Questions and Answers on a Minibinder for the Terminase Small Subunit

The target is the terminase small subunit from Methylobacterium, which may be shown here as a single domain.
Target sequence: MDVSGPELATILDLTDRQIRSLADQGVVTKLDHGRYALAGSVQGYVSYKVRTEVARVTKDPGEARVRDLRADEIAMRLEERSRALINEARAEALGIVEEICGPLRSDLMSIPARVTKDLALRKVIETQIDGAFGVAAKRAAVAAADARAGSGAAETSPAPNRAARRAARHGRPAR
Starting design, a 68-residue minibinder and the first template: DVAEGLRTKARRLQRILEDGSLSREEKREGIASIRREVEEAARRVDSPFERAALEAFARFLRGLRAAL

Folding the sequences together gives this model.
Amino acid sequence: MDVSGPELATILDLTDRQIRSLADQGVVTKLDHGRYALAGSVQGYVSYKVRTEVARVTKDPGEARVRDLRADEIAMRLEERSRALINEARAEALGIVEEICGPLRSDLMSIPARVTKDLALRKVIETQIDGAFGVAAKRAAVAAADARAGSGAAETSPAPNRAARRAARHGRPAR
Amino acid sequence: DVAEGLRTKARRLQRILEDGSLSREEKREGIASIRREVEEAARRVDSPFERAALEAFARFLRGLRAAL
Repeated sequence: MDVSGPELATILDLTDRQIRSLADQGVVTKLDHGRYALAGSVQGYVSYKVRTEVARVTKDPGEARVRDLRADEIAMRLEERSRALINEARAEALGIVEEICGPLRSDLMSIPARVTKDLALRKVIETQIDGAFGVAAKRAAVAAADARAGSGAAETSPAPNRAARRAARHGRPAR
Repeated sequence: DVAEGLRTKARRLQRILEDGSLSREEKREGIASIRREVEEAARRVDSPFERAALEAFARFLRGLRAAL
């Protein structure tokens, strides 16, 4: 999945300048001018945060036992945040696809009764709709499972409030 | 807008299927024409999200044409 720099900045709660800086350091995965690999960039950023936070807490070598316990706690918390961020990013991406496909599927499902009284033909049309869009749902489930592979977390569904967020964005005065 | 374009193509598909003056083969060709437009649009879009939606609709049209 590819995203723009501003989209990646929004996902990671960073500025565009920070995204460019992280790309220069090799932390986020830049594909082309202004384009970034979403999963690789999120994973790279979280690994970067874990690395820098661990380095910060281990600057006092005289407290080795306390340092080790704090580093373990920080690493565990950052790993949990990493998994949550990846799951949220994947859920957001899948939610965007579903927002396009949901209304389309609904429109297509209204066609069989309008175009024919032949029940066999209606079933053919409905079967093709389910087959084509069932693949998208299956891919979403696989992507959610992949995001949780390291934690065993429950499967995440796209949030229904994506439409509300889209509506709020469209509700801004443009004119 | 990819979403609106797809909904427009769904309405065009409905009109083709409703048209009692079209033969089975004419309906198949109309579906193939819509599919080609969708596949071309999928090659041009940069967003993988929009491409996934276009490809799902193209897959639907391919299966529908074959089943008619």
Every structure and every outcome below is computed; none has been measured in an assay.

1. Q: Step 1 enlarges two alanines on the binder's helix 3, A53I + A56L. What does the extra bulk do?
A: The pair is predicted to be severely damaging, and the template stays as it is. In the template, A53 lies against the target's I100 and A56 against the target's F133. With both enlarged, the model no longer settles on a way to dock the binder. A likely reason is crowding, since alanine is small and both replacements are much larger.

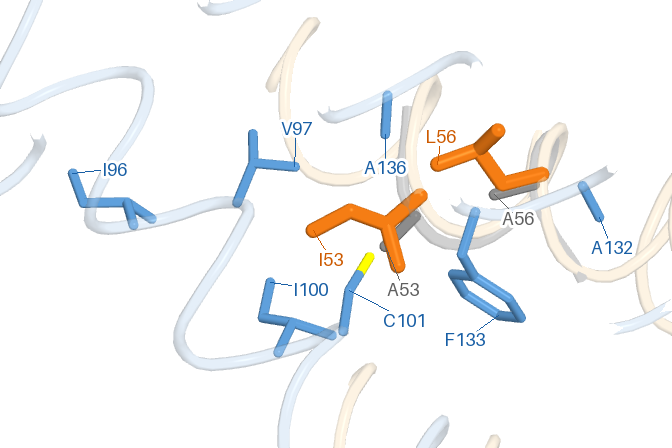
Close-up of A53I + A56L laid onto the template's pose, with the old side chains gray, the new ones orange and target residues including I100 and F133 blue. Only one of the repeated predictions is pictured each time, with dashes for its possible hydrogen bonds; only those that persist from model to model count as bonds in the text.

2. Q: Step 2 makes L6K on helix 1 and F57N on helix 3. How does the binder fare with these polar side chains?
A: It becomes far less likely to bind, by the model, so neither mutation is kept. L6 rests on the target's L104, and F57 covers both L104 and L108. Afterwards no dependable docked arrangement emerges. Lysine's charge and asparagine's polarity probably suit these greasy leucines poorly.

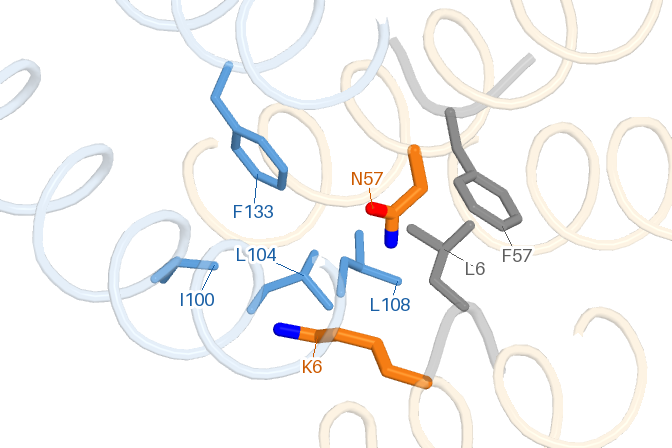
Close-up of L6K + F57N beside the target's I100, L104, L108 and F133.

3. Q: Step 3 combines F49R, at the start of helix 3, with A67M, near that helix's end. What follows?
A: The modelled interaction gets much weaker, and the template is unchanged. F49 sits among the target's M1, A93, I96 and V97, while A67 only grazes V124. The variant gives no trustworthy pose. Arginine's positive charge is a plausible culprit in such a hydrophobic pocket, though A67M was never tested apart from it.

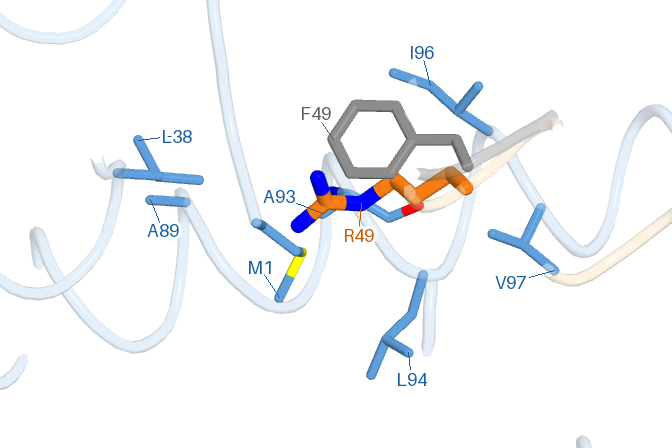
Close-up of F49R laid onto the template's pose, near the target's M1, A93, I96 and V97.

4. Q: Step 4 pairs A3E on helix 1 with L64H on helix 3. Does the binder tolerate them?
A: No; it underperforms the template by a wide margin in silico, and both mutations are dropped. A3 touches the target's I100 and L64 touches I125, but the model finds no convincing placement for the variant. Histidine is more polar than leucine, which may make it a poorer partner for I125. How much A3E contributes is unknown.

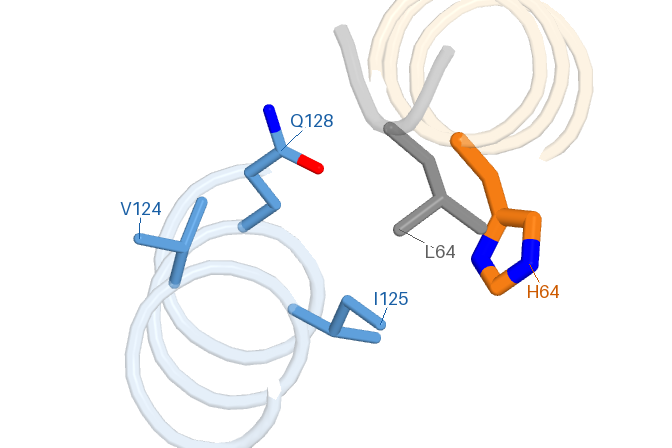
Close-up of L64H beside the target's V124, I125 and Q128.

5. Q: Step 5 exchanges one large side chain for another on helix 1, L6F, and adds F60E on helix 3. What is the result?
A: This pair is also predicted to be highly damaging, and the template carries on without it. L6 contacts the target's L104; F60 spans L108, Q128 and I129. The docked position becomes uncertain once both change. Glutamate brings a negative charge to a spot bordered by L108 and I129, which probably hurts, but L6F could share the blame.

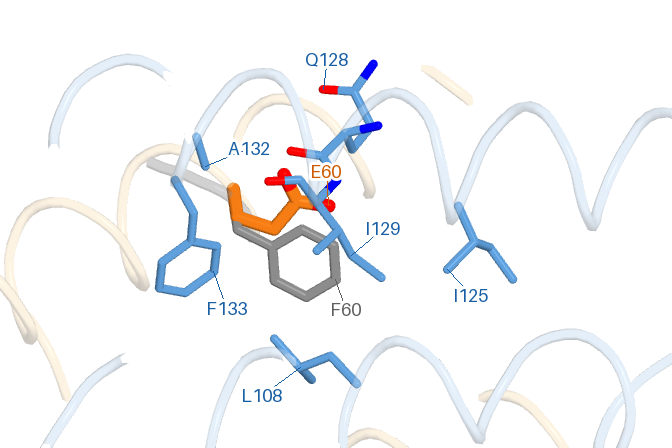
Close-up of F60E laid onto the template's pose, near the target's L108, Q128 and I129.

6. Q: Step 6 stays on helix 3 with R59F + L64N. What happens when the arginine turns aromatic and the leucine turns polar?
A: The variant is much less likely to bind, by the model, and is set aside. R59's side chain hydrogen-bonds to the backbone of the target's A132, but it also lies near R139, which has the same charge. Removing that clash does not rescue the pair, whose pose is unreliable. Polar asparagine facing I125 is one plausible cause.

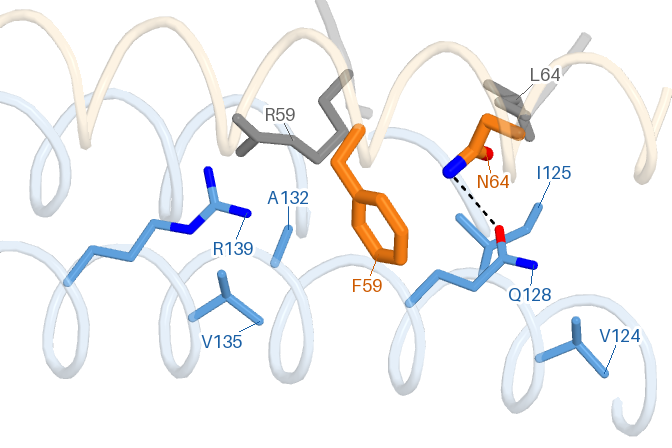
Close-up of R59F + L64N near the target's I125, A132, V135 and R139.

7. Q: Step 7 puts a glutamate in the middle of helix 1, A10E, and lengthens an acidic loop residue, D46E. Is this an improvement?
A: It is not; the modelled interaction gets weaker, though less drastically than a collapse, and the template stands. A10 brushes the target's L104, L108 and I111, whereas D46 has no lasting contact. No clear pose survives. A negative charge beside those three hydrophobic residues may be the problem, and D107 close by is negative too.

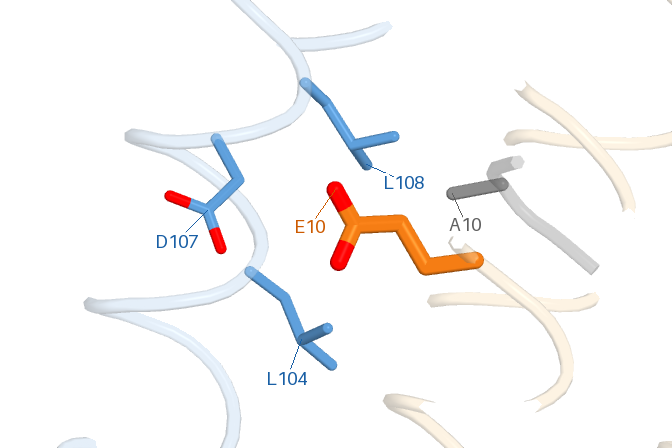
Close-up of A10E beside the target's L104, D107 and L108.

8. Q: Step 8 works on helix 1, with a very large side chain in A3W and a slightly trimmed one in L13V. How does it score?
A: It falls far short of the template in silico, so nothing is carried forward. A3 meets the target's I100, and L13 lies loosely near L108 and I111. The model cannot place the variant with confidence. Tryptophan's broad aromatic ring may be hard to accommodate at position 3, but the pairing leaves that unproven.

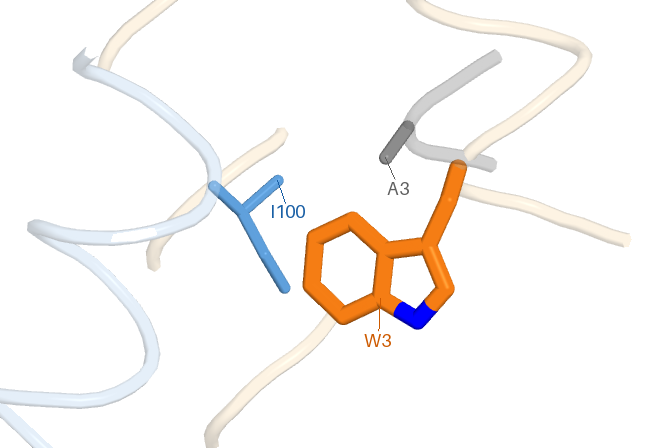
Close-up of A3W beside the target's I100.

9. Q: Step 9 replaces a charge with a greasy side chain on helix 1, E18L, and puts an aromatic in the loop, D46Y. What changes?
A: Almost nothing: the pair is predicted to be tolerated, with no real gain, and the template is kept. E18 skims the target's R114 and V115, while L18 sits firmly on V115. Y46, like D46, finds no steady partner. Leucine's better contact with V115 may be offset by the loss of a negative charge near R114.

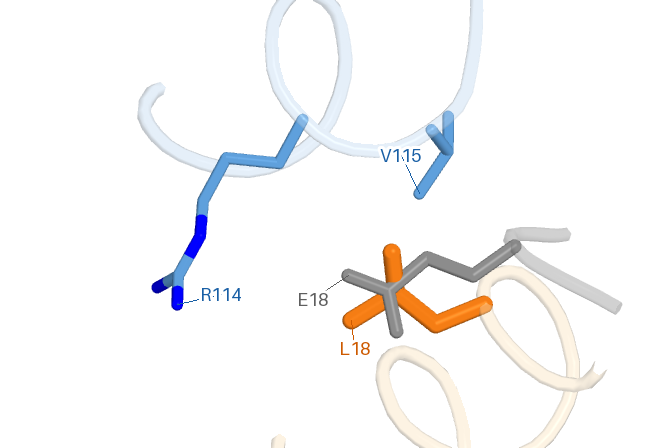
Close-up of E18L beside the target's R114 and V115.

10. Q: Step 10 shortens a polar side chain on helix 1, Q14A, and enlarges an alanine on helix 3, A52L. Where does this lead?
A: It outperforms the template in silico, and both mutations are carried forward into a new template. A14 still touches the target's I111, as Q14 did. A52 had no steady contact, but L52 now lies along R139. L64 loses its contact with I125 in exchange. Leucine's greater size probably lets it reach the target, though the gain cannot be divided between the two.

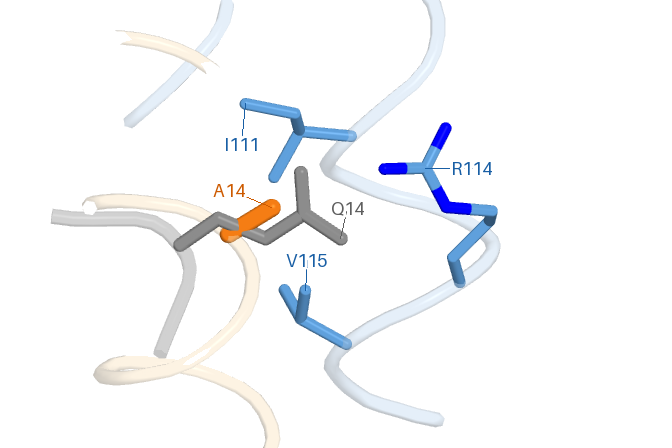
Close-up of Q14A beside the target's I111, R114 and V115.

11. Q: Step 11 brings back A56L on helix 3, now with V45T in the loop. Does it fare differently on the new template?
A: It is still predicted to be damaging, and the template holds. L56 keeps the contact with the target's F133, and L64 regains I125. However, L52 leaves R139, E55 loses its salt bridge with R139, and R59 loses V135. The bulkier residue 56 may be pushing its neighbours out of place; residue 45 touches nothing steadily either way.

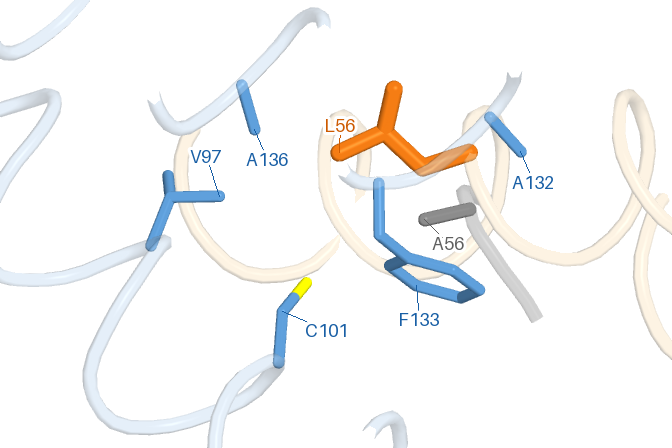
Close-up of A56L beside the target's C101, F133 and A136.

12. Q: Step 12 places a positive charge near the start of helix 1, A3R, and makes a subtle change at the binder's last residue, L68I. What does the model say?
A: The pair is predicted to be advantageous, and both mutations join the template. R3 trades A3's firmer contact with the target's I100 for a loose position near I100 and E99. Attraction between arginine and the negatively charged E99 is a reasonable guess at the cause. I68 grazes L121 just as L68 did, so its share is unclear.

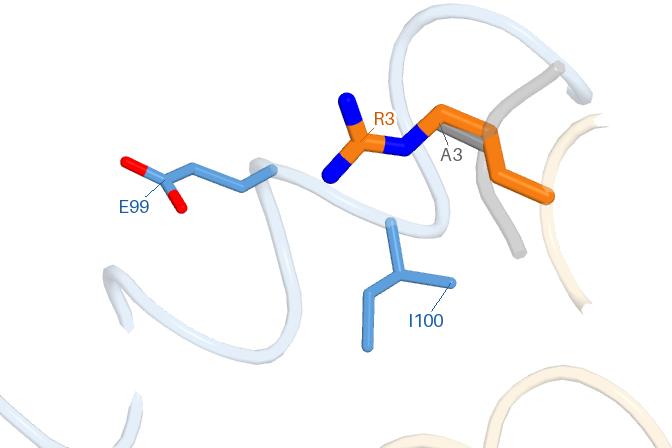
Close-up of A3R beside the target's E99 and I100.

13. Q: Step 13 returns to the middle of helix 1 with A10V, and to the loop with V45T. What becomes of the binder?
A: The modelled interaction gets stronger, and the template now includes both. A10 only brushed the target's L104, L108 and I111; V10 sits firmly against D107, L108 and I111. Valine's larger hydrophobic side chain probably fills this space better. T45 makes no steady contact, so nothing visible links it to the gain.

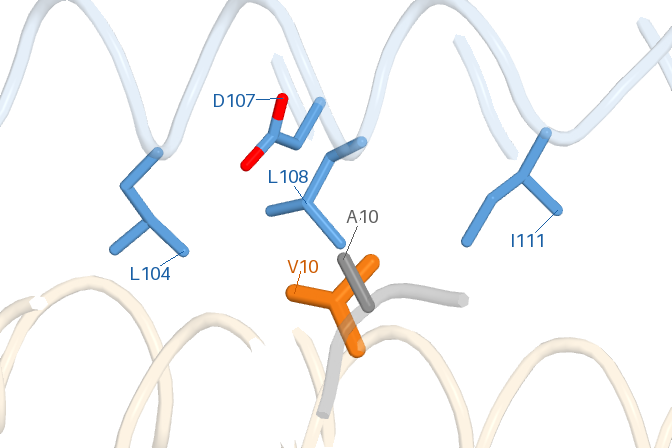
Close-up of A10V beside the target's L104, D107, L108 and I111.

14. Q: Step 14 alters two neighbours on the same face of helix 3, A53V + F57A. One side chain grows and the other shrinks; what results?
A: The binder is far less likely to bind, by the model, and the template remains. A53 rests on the target's I100, and F57 on L104 and L108. The variant has no dependable pose. Alanine is probably too small to replace phenylalanine's cover over the two leucines, while the effect of A53V remains untested alone.

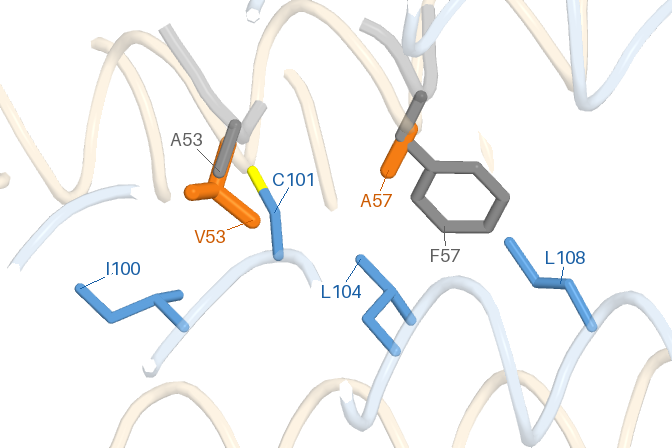
Close-up of A53V + F57A beside the target's I100, C101, L104 and L108.

15. Q: Step 15 tries rings at two positions, L17Y on helix 1 and F57H on helix 3. Are they accepted?
A: They are not; the pair is predicted to be severely damaging and goes no further. L17 contacts the target's V115, and F57 again covers L104 and L108. The model offers no firm docking for the variant. Histidine keeps a ring but is smaller and more polar than phenylalanine, which may weaken its fit to the leucines.

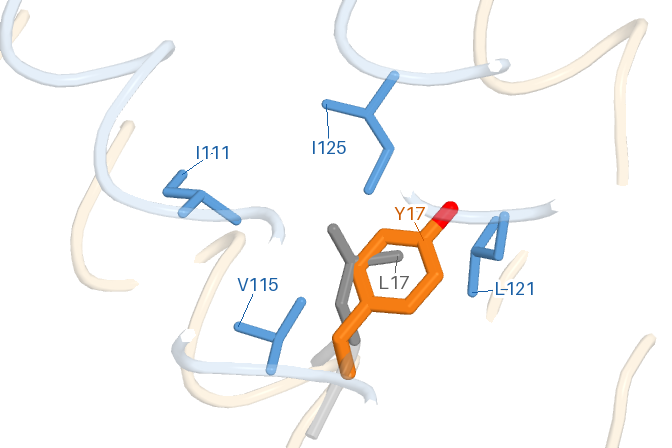
Close-up of L17Y laid onto the template's pose, near the target's I111, V115, L121 and I125.

16. Q: Step 16 makes two hydrophobic changes on helix 1, R7L + A14V. What do they bring?
A: A large loss: the variant underperforms badly in silico, and the template is retained. Here a pose does exist. L7 still hovers near the target's D107 and V14 still touches I111, but V10 loses D107 and the backbone of D46 loses its hydrogen bond to R35. Removing a positive charge near D107 may matter, yet the contacts do not fully explain so steep a fall.

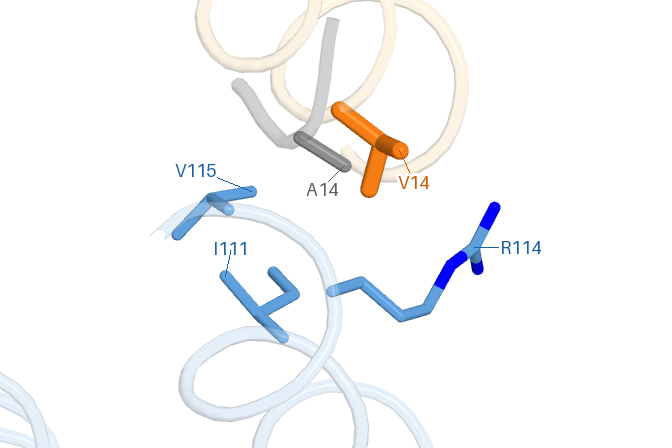
Close-up of A14V beside the target's I111, R114 and V115.

17. Q: Step 17 swaps similar hydrophobic side chains, L17I on helix 1 and F49L on helix 3. Is the difference small enough to pass?
A: The modelled interaction gets weaker, so the template does not change. I17 moves from the target's V115 to I125. L49 keeps V3, E7, I96 and V97, gains M1 and loses A93. E50 even gains I100, and R59's side chain bonds to the backbone of A132. These contacts do not explain the decline.

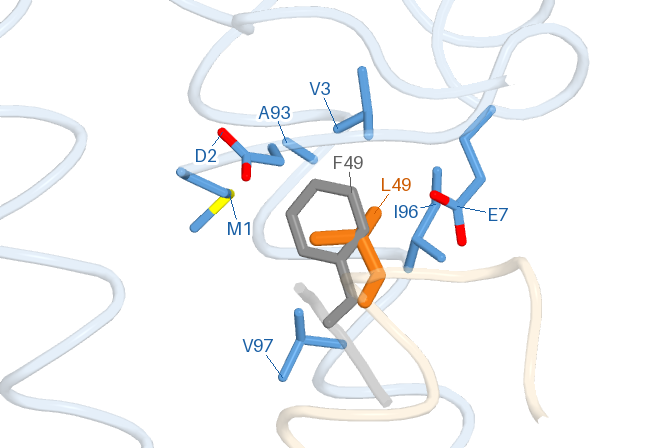
Close-up of F49L beside the target's M1, V3, E7, A93, I96 and V97.

18. Q: Step 18 changes adjacent residues at the start of helix 3, P48R + F49Y. What is the effect?
A: It is predicted to be damaging, and neither mutation is adopted. P48 lies on the target's D2 and V3; R48 forms a salt bridge with D2 instead. Y49 keeps A93, I96 and V97 but loses V3 and E7. The hydrogen bonds from D46's backbone to R35 and from S47 to E7 also vanish. One new charge pairing probably does not repay those losses.

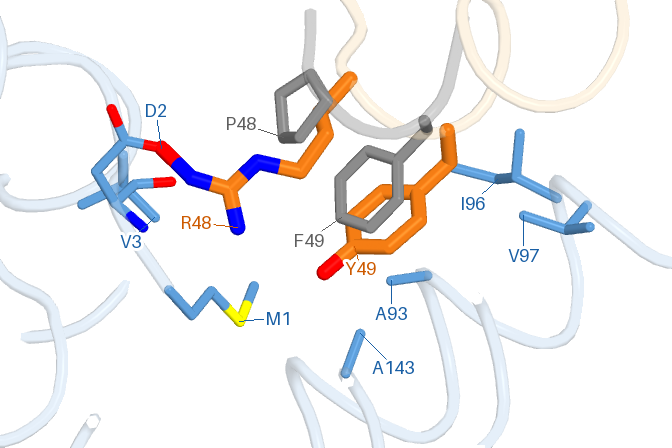
Close-up of P48R + F49Y beside the target's D2, V3, A93, I96 and V97.

The overall best is therefore the template from step 13, carrying Q14A, A52L, A3R, L68I, A10V and V45T. It is predicted to be a far stronger binder than the starting design.
Final design: DVREGLRTKVRRLARILEDGSLSREEKREGIASIRREVEEAARRTDSPFERLALEAFARFLRGLRAAI

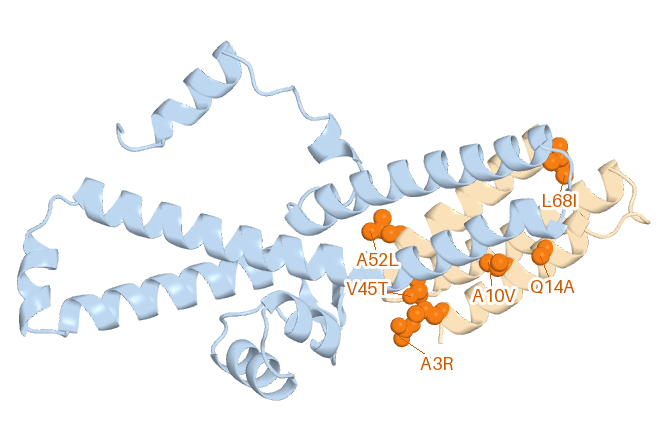
The whole final complex, with the target pale blue, the binder pale orange and the side chains that differ from the start shown as orange spheres.

What does this target want from a binder? The predictions favor two helices that present a hydrophobic face to it. L6, V10 and L17 on helix 1, with F57, F60 and L64 on helix 3, meet target residues such as L104, L108, I111, V115 and I125. Polar or charged replacements at 6, 10, 57, 60 and 64 all did poorly, always alongside a second mutation. Position 57 seems to need phenylalanine: asparagine, alanine and histidine each appeared in a failing pair.

F49 is favored in the pocket around A93, I96 and V97, since arginine, leucine and tyrosine all came with losses. Size matters too. The predictions favor alanine at 53 and 56, where every larger side chain tried came with a loss, and at 14, where valine did. Yet valine at 10 and leucine at 52 arrived in winning pairs, so added bulk seems useful only where there is room.

Charge should follow the target's own. Arginine at 3, near E99, came with a gain, while glutamate there came with a loss; R7 near D107 looks worth keeping. Finally, the loop's hydrogen bonds to R35 and E7 seem worth protecting. Because the mutations were always made in pairs, these remain leanings about single positions, not proofs.